The target is an archaeal protein containing an ArnR1-like winged helix-turn-helix domain, and the sequence shown may be just that domain. Its binding site spans helices, loops and strands, mixing nonpolar surface with polar and charged side chains.

Target sequence: MSNQVFYLPEEAKSALILLSQMSRGERLKNIVKRLERSHRPWTCGKAEMTPEETIEWLVDRGLATMTKAGWVEITTEGRKLVQKIWIEVHKQKTT

The starting design is a helical minibinder of 91 residues: SAEEAKLRAELLWAFRMVLFHAQQAPNPDAVISEFNRQSLNNIFDSAKGVADEDPKLAKMAGRFLKFYKDMKKAKKVKEVISVLKRIIAAN

A model of the two together, with the target as the first chain:
């Protein structure tokens, strides 16, 4: 099924969208605080991964990078995936 | 500068994503979703952080930040869309 190509944990979607809204990246600890305080699924108690685990998940898959100093930034691949999350692939074929 | 151009492109991209999502609302007179409000807050907070930390980028960030007060007042979908279009047109 085509929606399996876009299957992501809810945590991954939320974190990736936040990262796409942060120009030039941000410190991991600040990202963690924002996710915990104001983003689902952490705010509604349904998260299966911590914010830290979620960022590692994104980095492992090339959707984000993290420096040794803890600076996290979305990749081009990550931005493409955010666009698909907001817009179905076949609806954005001209964009 | 290349850094200014990158900042501009990233901020415009982010605001355009919110605009696209807001335009999908079936009722433009409705209050914008909490998701869209949070998205807007995140984008402006990021621009403010850049302006505070990097003087070379403060002027470019300011071209977006000048809309912050108008966006704070915009509650309905149609009002948010109007401010978003102004941001994009100005930059």
């Amino acid at each position: 099924m085509s929606n399996q190509v876009f299957y992501l944990p809810e945590e991954a979607k939320s974190a990736l969208i936040l990262l796409s809204q942060m120009s030039r990246g941000e410190r991991l600890k600040n990202i963690v605080k924002r996710l915990e305080r104001s983003h689902r699924p952490w705010t509604c108690g349904k998260a299966e991964m911590t914010p830290e685990e979620t960022i590692e998940w994104l980095v492992d898959r090339g959707l984000a990078t993290m420096t040794k100093a803890g600076w996290v930034e979305i990749t081009t691949e990550g931005r493409k995936l955010v666009q698909k999350i907001w817009i179905e692939v076949h609806k954005q074929k001209t964009t | 500068s290349a850094e200014e151009a990158k900042l501009r492109a990233e901020l415009l991209w982010a605001f355009r994503m919110v605009l696209f999502h807001a335009q999908q609302a079936p009722n433009p007179d409705a209050v914008i979703s909490e998701f869209n409000r949070q998205s807007l807050n995140n984008i402006f907070d990021s621009a403010k952080g850049v302006a505070d930390e990097d003087p070379k980028l403060a002027k470019m960030a300011g071209r977006f930040l000048k809309f912050y007060k108008d966006m704070k007042k915009a509650k309905k979908v149609k009002e948010v869309i109007s401010v978003l279009k102004r941001i994009i047109a100005a930059n």

Nothing here has been assayed: every structure and every effect on binding is a model's prediction. Each candidate applies a set of swaps to the running best, which at first is the starting design. Swaps always refer to binder residues.

## Candidate 1

What do Met17Asp and His21Met do in the binder's first helix?

Prediction: Predicted affinity decreases sharply. In the starting design, Met17 lies against target Gln83 and Trp86, and His21 also meets Trp86. The candidate cannot be placed reliably. Burying a charged aspartate beside an aromatic ring is a plausible cost, though neither swap is tested alone.

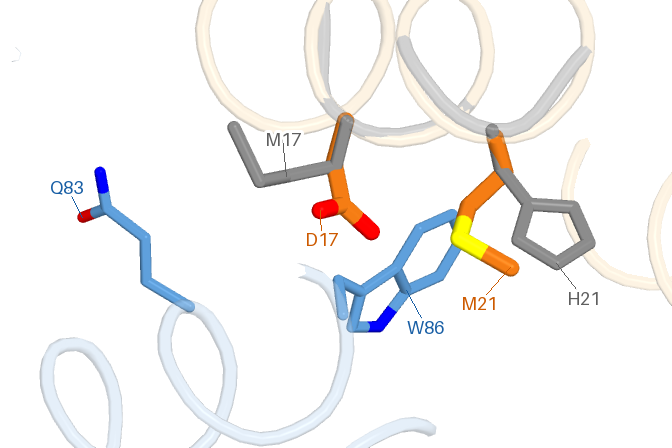
Met17Asp and His21Met are overlaid on the earlier pose near target Gln83 and Trp86, with old side chains gray, new ones orange and target residues blue. The close-ups each come from a single predicted structure, whose polar contacts are dashed; some don't hold up in repeat predictions, and the text doesn't count them.

## Candidate 2

How does the design fare with Phe20Trp in helix 1 and Gln38His in helix 2?

Prediction: It underperforms the running best in silico. Trp20 reaches target Ile87, where Phe20 had no lasting contact. However, Gln38 hydrogen-bonded to target His39 and the Ser38 backbone, while His38 only grazes Ser38. Binder Asn42 also loses its bond to His39. These polar losses may outweigh the added packing.

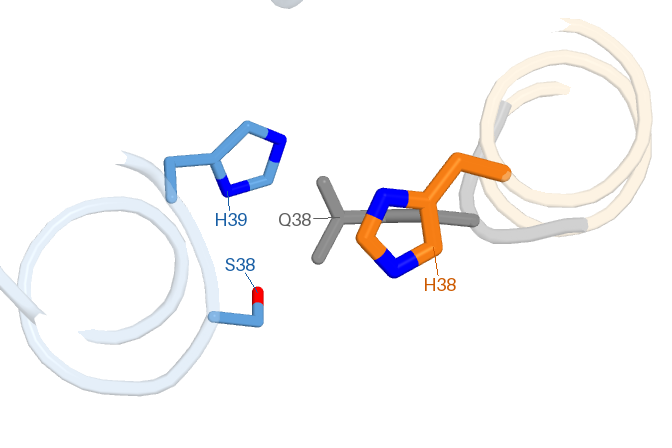
Gln38His is shown with target Ser38 and His39.

## Candidate 3

What follows from Lys6Arg and Phe20His in helix 1, with Val50Ile in helix 2?

Prediction: Predicted affinity decreases. Arg6 keeps the salt bridge to target Glu73, Ile50 still rests on target Arg24, and position 20 remains without a steady partner. Contacts even appear elsewhere, including a bridge from binder Glu53 to Arg24, so the contacts do not explain the decline.

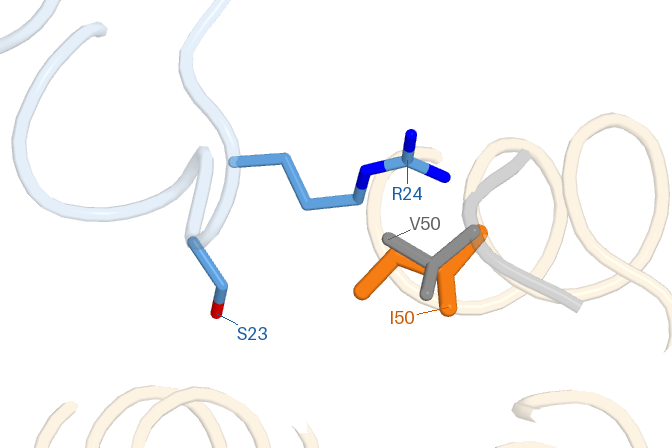
Val50Ile appears beside target Ser23 and Arg24.

## Candidate 4

What happens with Glu10Asn in helix 1 and Phe35Tyr in helix 2?

Prediction: Predicted affinity increases, and this becomes the running best. Glu10 bonded to the target's Arg24 backbone and paired with Arg79, but sat near negatively charged Glu73. Neutral Asn10 hydrogen-bonds to target Arg79 and the Ser23 backbone, perhaps easing that repulsion. Tyr35 keeps target Trp86 but loses Ile17.

Elsewhere, binder Phe20, Ser46 and Glu53 gain interactions with target Trp86, Ser23 and Arg24 respectively, while binder Asp45 loses its bridge to target Arg34. Neither swap can take sole credit.

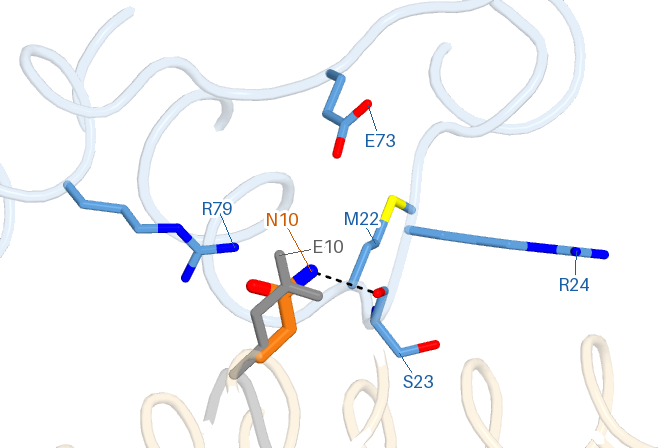
Glu10Asn is shown among target Met22, Ser23, Arg24, Glu73 and Arg79.

## Candidate 5

How does helix 2 respond to Ser39Ala, Asn42Ser and Glu53Met?

Prediction: The candidate underperforms by a wide margin in silico, with no dependable binding pose. Ser39 hydrogen-bonded to target Gln21, Asn42 to target Gln21, Arg34 and His39, and Glu53 paired with target Arg24. Removing a hydroxyl, an amide and a charge together probably dismantles much of this polar network.

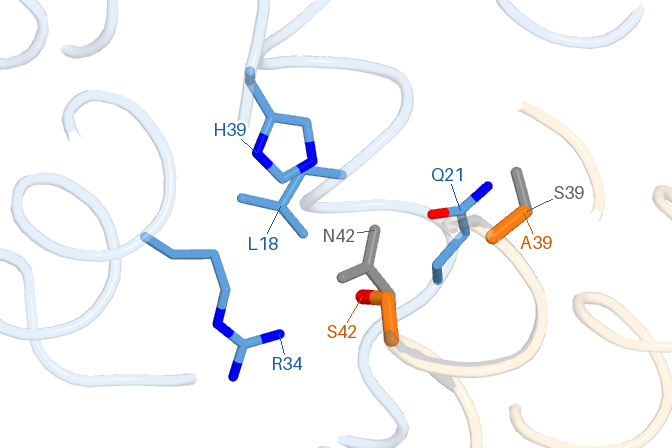
Asn42Ser and Ser39Ala are laid onto the earlier pose near target Leu18, Gln21, Arg34 and His39.

## Candidate 6

What is the effect of Ile43Lys and Glu53Asp, both in helix 2?

Prediction: Predicted affinity decreases steeply, and the binder's placement is uncertain. Ile43 sat against target Gln21, so lysine may bring a charge into a closely packed spot. Asp53 retains glutamate's charge but may be too short to reach target Arg24.

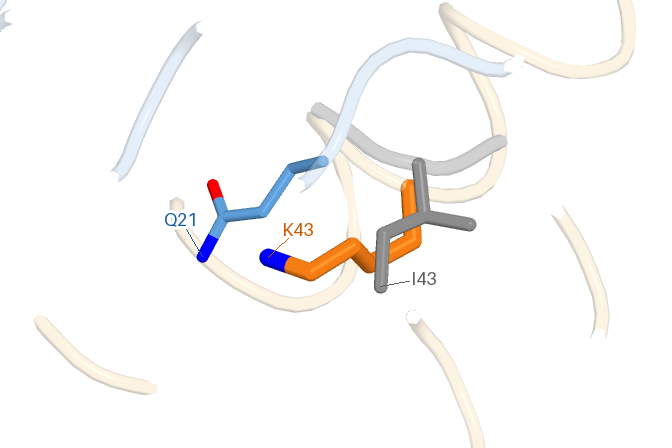
Ile43Lys is overlaid on the earlier pose beside target Gln21.

## Candidate 7

What comes of placing aspartates in helices 1 and 2, through Asn10Asp and Gln38Asp?

Prediction: A large decrease in predicted affinity follows. Asp10 forms a salt bridge with target Arg79 but brings negative charge back near Glu73. Asp38 gives up glutamine's hold on target Ser38 and His39, plausibly because it is shorter and cannot donate a hydrogen bond. Binder Phe20 and Glu53 also lose their partners.

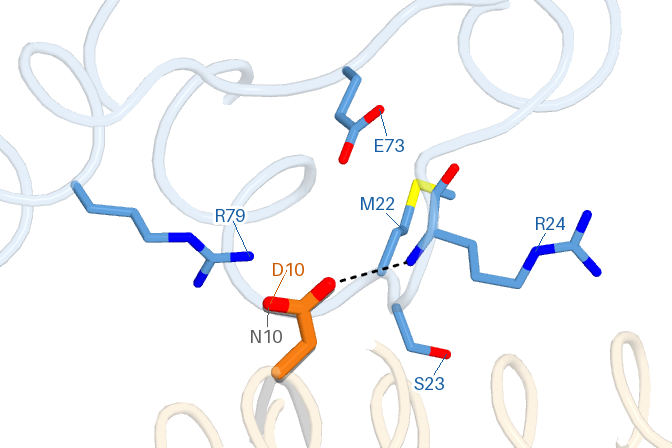
Asn10Asp is drawn with target Met22, Ser23, Arg24, Glu73 and Arg79.

## Candidate 8

How do Gln24Asn in helix 1 and Ser39Thr and Ser46Val in helix 2 play out?

Prediction: Together they underperform heavily in silico, leaving no trustworthy pose. Gln24 hydrogen-bonded to target His90, Ser39 to target Gln21, and Ser46 to target Ser23. Valine has no hydroxyl to offer, asparagine has less reach, and threonine's extra methyl may crowd its neighbours. Any of these could contribute.

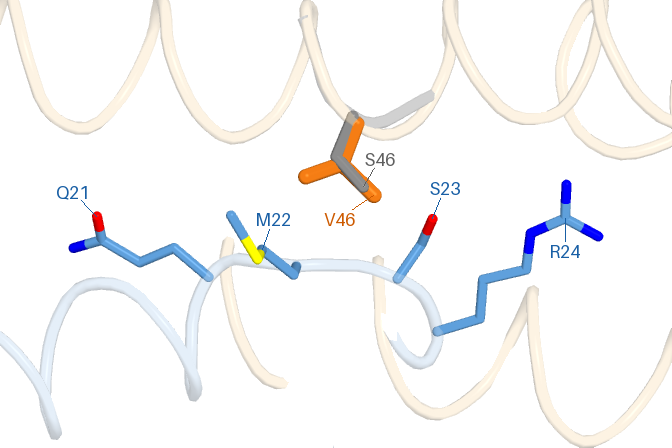
Ser46Val is laid onto the earlier pose by target Gln21, Met22, Ser23 and Arg24.

## Candidate 9

What changes with Leu11His in helix 1 and Ile43Leu in helix 2?

Prediction: Predicted affinity decreases greatly. His11 still touches target Ser23, and Leu43 target Gln21. Around them, binder Asn10 trades its hydrogen bond to target Arg79 for simple packing, while Phe20 and Ser46 lose target Trp86 and Met22 respectively. The helices may sit differently, and new contacts with target Arg24 apparently do not compensate.

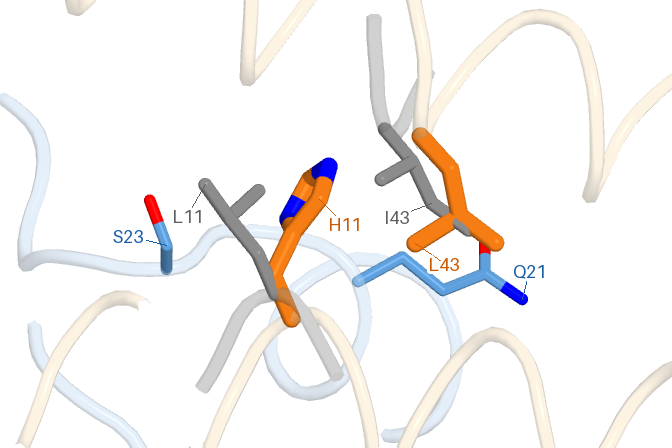
Leu11His and Ile43Leu appear with target Gln21 and Ser23.

## Candidate 10

Where do Leu7Ser in helix 1 and Asn42Trp in helix 2 take the design?

Prediction: In silico, it falls far below the running best. Ser7 only brushes target Ser23, which leucine leaned on. Trp42 lies against target Arg34, Ser38 and His39 but makes none of asparagine's hydrogen bonds, and binder Gln38 loses its contacts there too. Bulk seems a poor substitute for a well-placed amide.

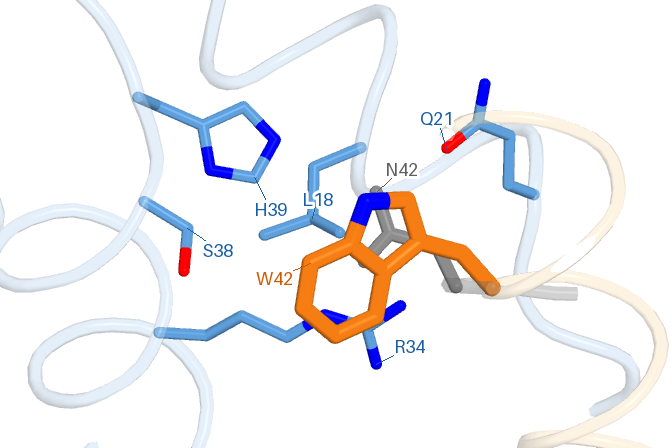
Asn42Trp is shown among target Leu18, Gln21, Arg34, Ser38 and His39.

## Candidate 11

What results from Asn10Ala, Lys66Ala and Ile87Leu, in binder helices 1, 3 and 4?

Prediction: Predicted affinity decreases sharply, and no convincing complex emerges. Alanine cannot reproduce the side-chain hydrogen bonding of Asn10, which engaged target Ser23 and Arg79. That is the likeliest cause, since binder positions 66 and 87 had no stable target contact, although they could affect the binder's fold.

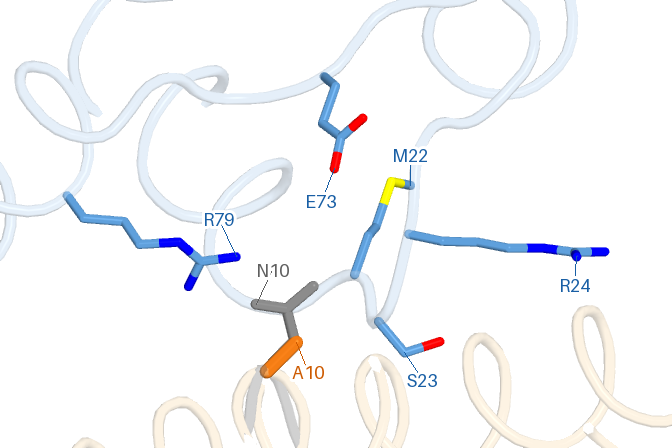
Asn10Ala is overlaid on the earlier pose with target Met22, Ser23, Arg24, Glu73 and Arg79.

## Candidate 12

How does the binder do with Tyr35Asp, Gln38Tyr and Ile43Leu along helix 2?

Prediction: It underperforms severely in silico and cannot be positioned with confidence. Aspartate removes the ring that met target Trp86, tyrosine replaces the amide bonded to the target's Ser38 backbone, and leucine changes the shape facing target Gln21. Lost aromatic packing is one reasonable suspect.

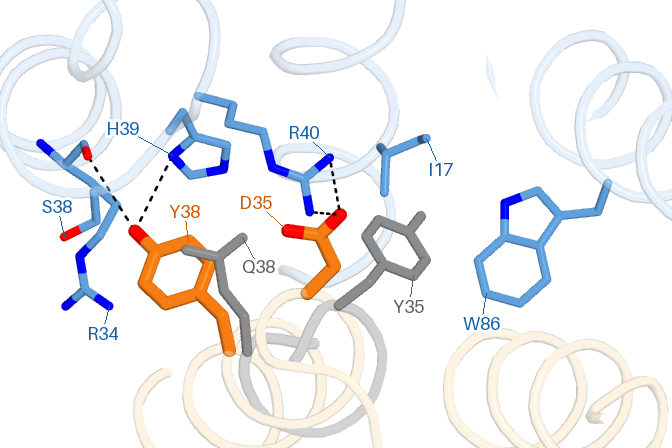
Gln38Tyr and Tyr35Asp are drawn with target Ile17, Arg34, Ser38, His39, Arg40 and Trp86.

## Candidate 13

What do Asn10Asp and Trp13Phe in helix 1 bring alongside Tyr35Phe in helix 2?

Prediction: They bring a large decrease in predicted affinity. Asp10 pairs with target Arg79 but loses the bond to the Ser23 backbone. The smaller Phe13 keeps target Arg79 and Val82, exchanging Ser20 for Gln83, while Phe35 regains target Ile17. Binder Lys6 now sits near the like-charged Arg79, and Phe20 leaves target Trp86. The helix 1 swaps may be responsible, but neither is isolated.

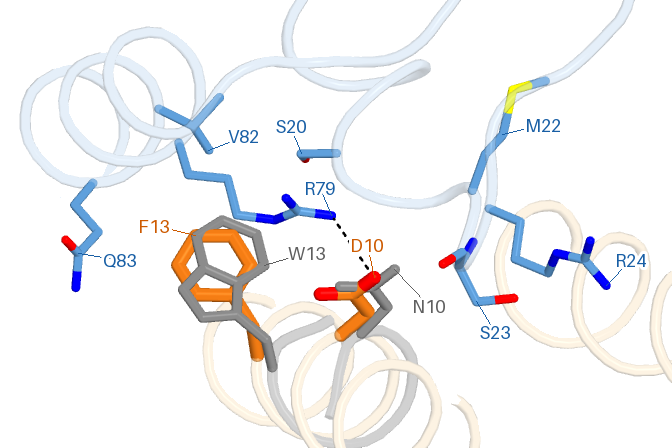
Trp13Phe and Asn10Asp appear with target Ser20, Met22, Ser23, Arg24, Arg79, Val82 and Gln83.

## Candidate 14

What happens when Ala14Leu in helix 1 joins Tyr35Arg in helix 2 and Asp54Glu in a loop?

Prediction: The candidate strongly underperforms in silico, and its pose is unresolved. Ala14 lay just within reach of target Ser20 and Gln21, where leucine may not fit. Arginine replaces an aromatic partner of target Trp86 with a flexible charge, and Glu54 lengthens the side chain that paired with target Arg24.

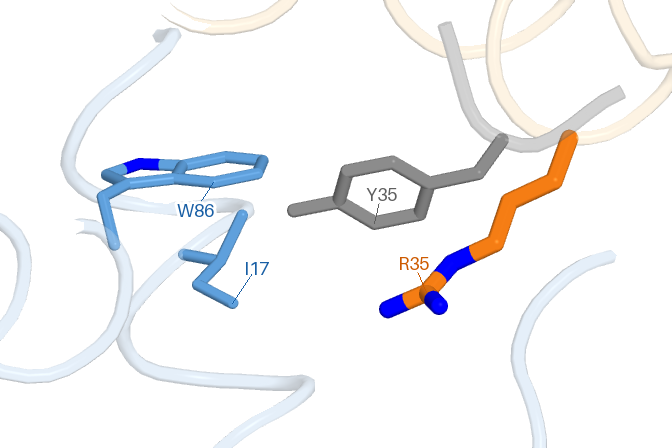
Tyr35Arg is laid onto the earlier pose near target Ile17 and Trp86.

## Candidate 15

How do Phe20Leu and His21Ser in helix 1 combine with Tyr35Phe in helix 2?

Prediction: This candidate outperforms the running best in silico and replaces it. Leu20 gives up target Trp86 and only skims target Ile87, but Ser21 maintains contact with Trp86 and binder Val18 joins it. Phe35 meets target Ile17 as well as Trp86. Smaller side chains may let the helices settle around the tryptophan. Tyr35Phe also appears in candidate 13, so it does not guarantee a gain.

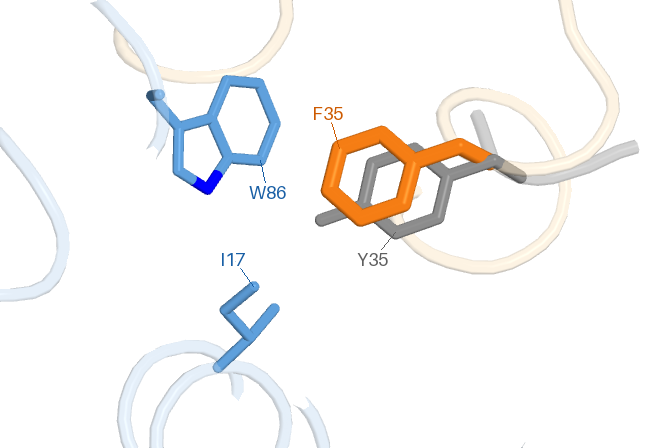
Tyr35Phe is shown with target Ile17 and Trp86.

## Candidate 16

What is the effect of Asn10Ser, Leu11Arg and Ala14Leu, all in helix 1?

Prediction: Predicted affinity decreases steeply, with no reliable docking arrangement. Serine may be too short for the bonds Asn10 made to target Ser23 and Arg79. Arg11 puts positive charge where leucine touched Ser23, next to target Arg24. As in candidate 14, Leu14 may crowd target Ser20 and Gln21.

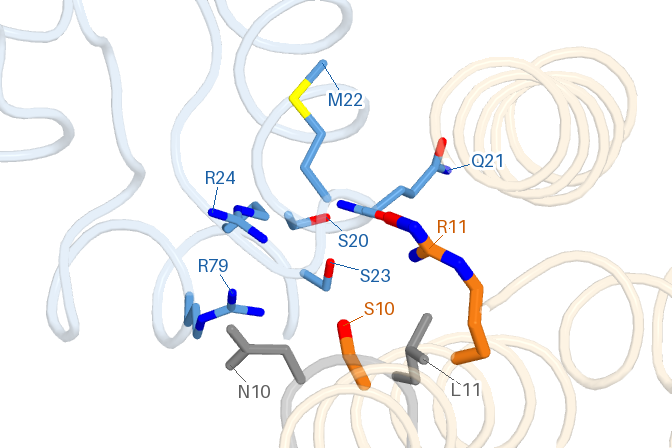
Asn10Ser and Leu11Arg are drawn with target Ser20, Gln21, Met22, Ser23, Arg24 and Arg79.

## Candidate 17

What follows from Asn10Glu in helix 1 and Gly49Arg in helix 2?

Prediction: Predicted affinity increases, and both swaps are kept. Where glycine had no steady partner, Arg49 forms a salt bridge with target Glu26 and hydrogen-bonds to the backbone of Ser23 and Gly25. Glu10 recovers its links to target Arg79 and the Arg24 backbone, again close to Glu73. Binder Asp45 regains target Arg34, while Glu53 loses Arg24.

Because candidate 4 improves while making the opposite swap at position 10, Arg49 is the more plausible source of this gain, though it is never tested alone.

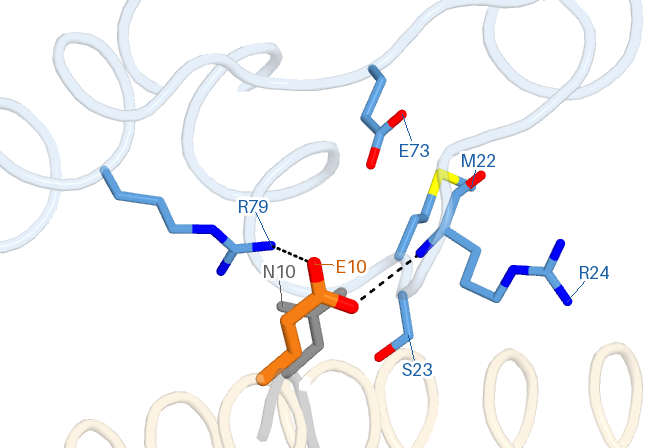
Asn10Glu is shown among target Met22, Ser23, Arg24, Glu73 and Arg79.

## The overall best

Candidate 17 is the overall best and far outperforms the starting design in silico, with a confidently modelled interface. Its net swaps are Phe20Leu, His21Ser and Gly49Arg, since positions 10 and 35 have returned to their original residues.

Final sequence: SAEEAKLRAELLWAFRMVLLSAQQAPNPDAVISEFNRQSLNNIFDSAKRVADEDPKLAKMAGRFLKFYKDMKKAKKVKEVISVLKRIIAAN

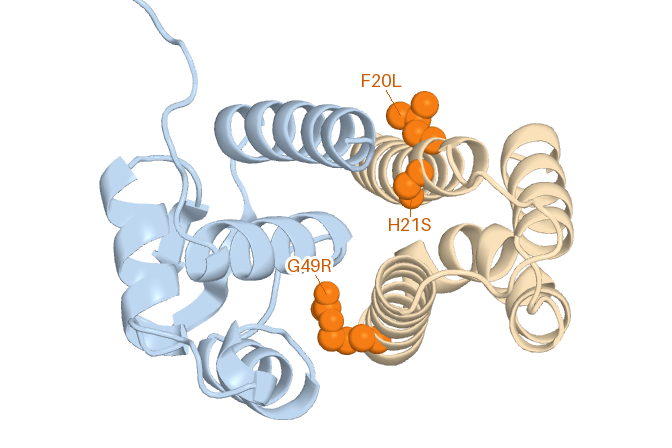
The whole final complex shows the target in pale blue, the binder in pale orange and side chains that differ from the start as orange spheres.

## What this target wants from a binder

The predictions favor uncharged packing around target Trp86, supplied by binder Met17, Val18, a small Ser21 and an aromatic ring at 35, where phenylalanine also reaches target Ile17. Nearby, binder Trp13 covers target Ser20, Arg79 and Val82.

Along helix 2, they favor closely fitted hydrogen bonding: amides at 38 and 42 facing target Gln21, Arg34, Ser38 and His39, and serines at 39 and 46 facing target Gln21 and Ser23. Binder Ile43 adds packing between them.

Around the target loop from Ser23 to Glu26, they favor backbone hydrogen bonds and complementary charges. Binder Arg49 offers both, and Asp54 pairs with target Arg24. Position 10 suits glutamate or asparagine, each of which links this loop's backbone to target Arg79. Binder Lys6 and Asp45 add bridges to target Glu73 and Arg34 respectively.

Since swaps always come in groups, the cautions are inferences. The predictions disfavor charge at binder positions 17, 35 or 43, extra bulk at 14, aspartate or very small residues at 10, and replacing the amides and serines that hydrogen-bond from helix 2. Even the mild-looking Ile43Leu appears only in candidates with much lower predicted affinity.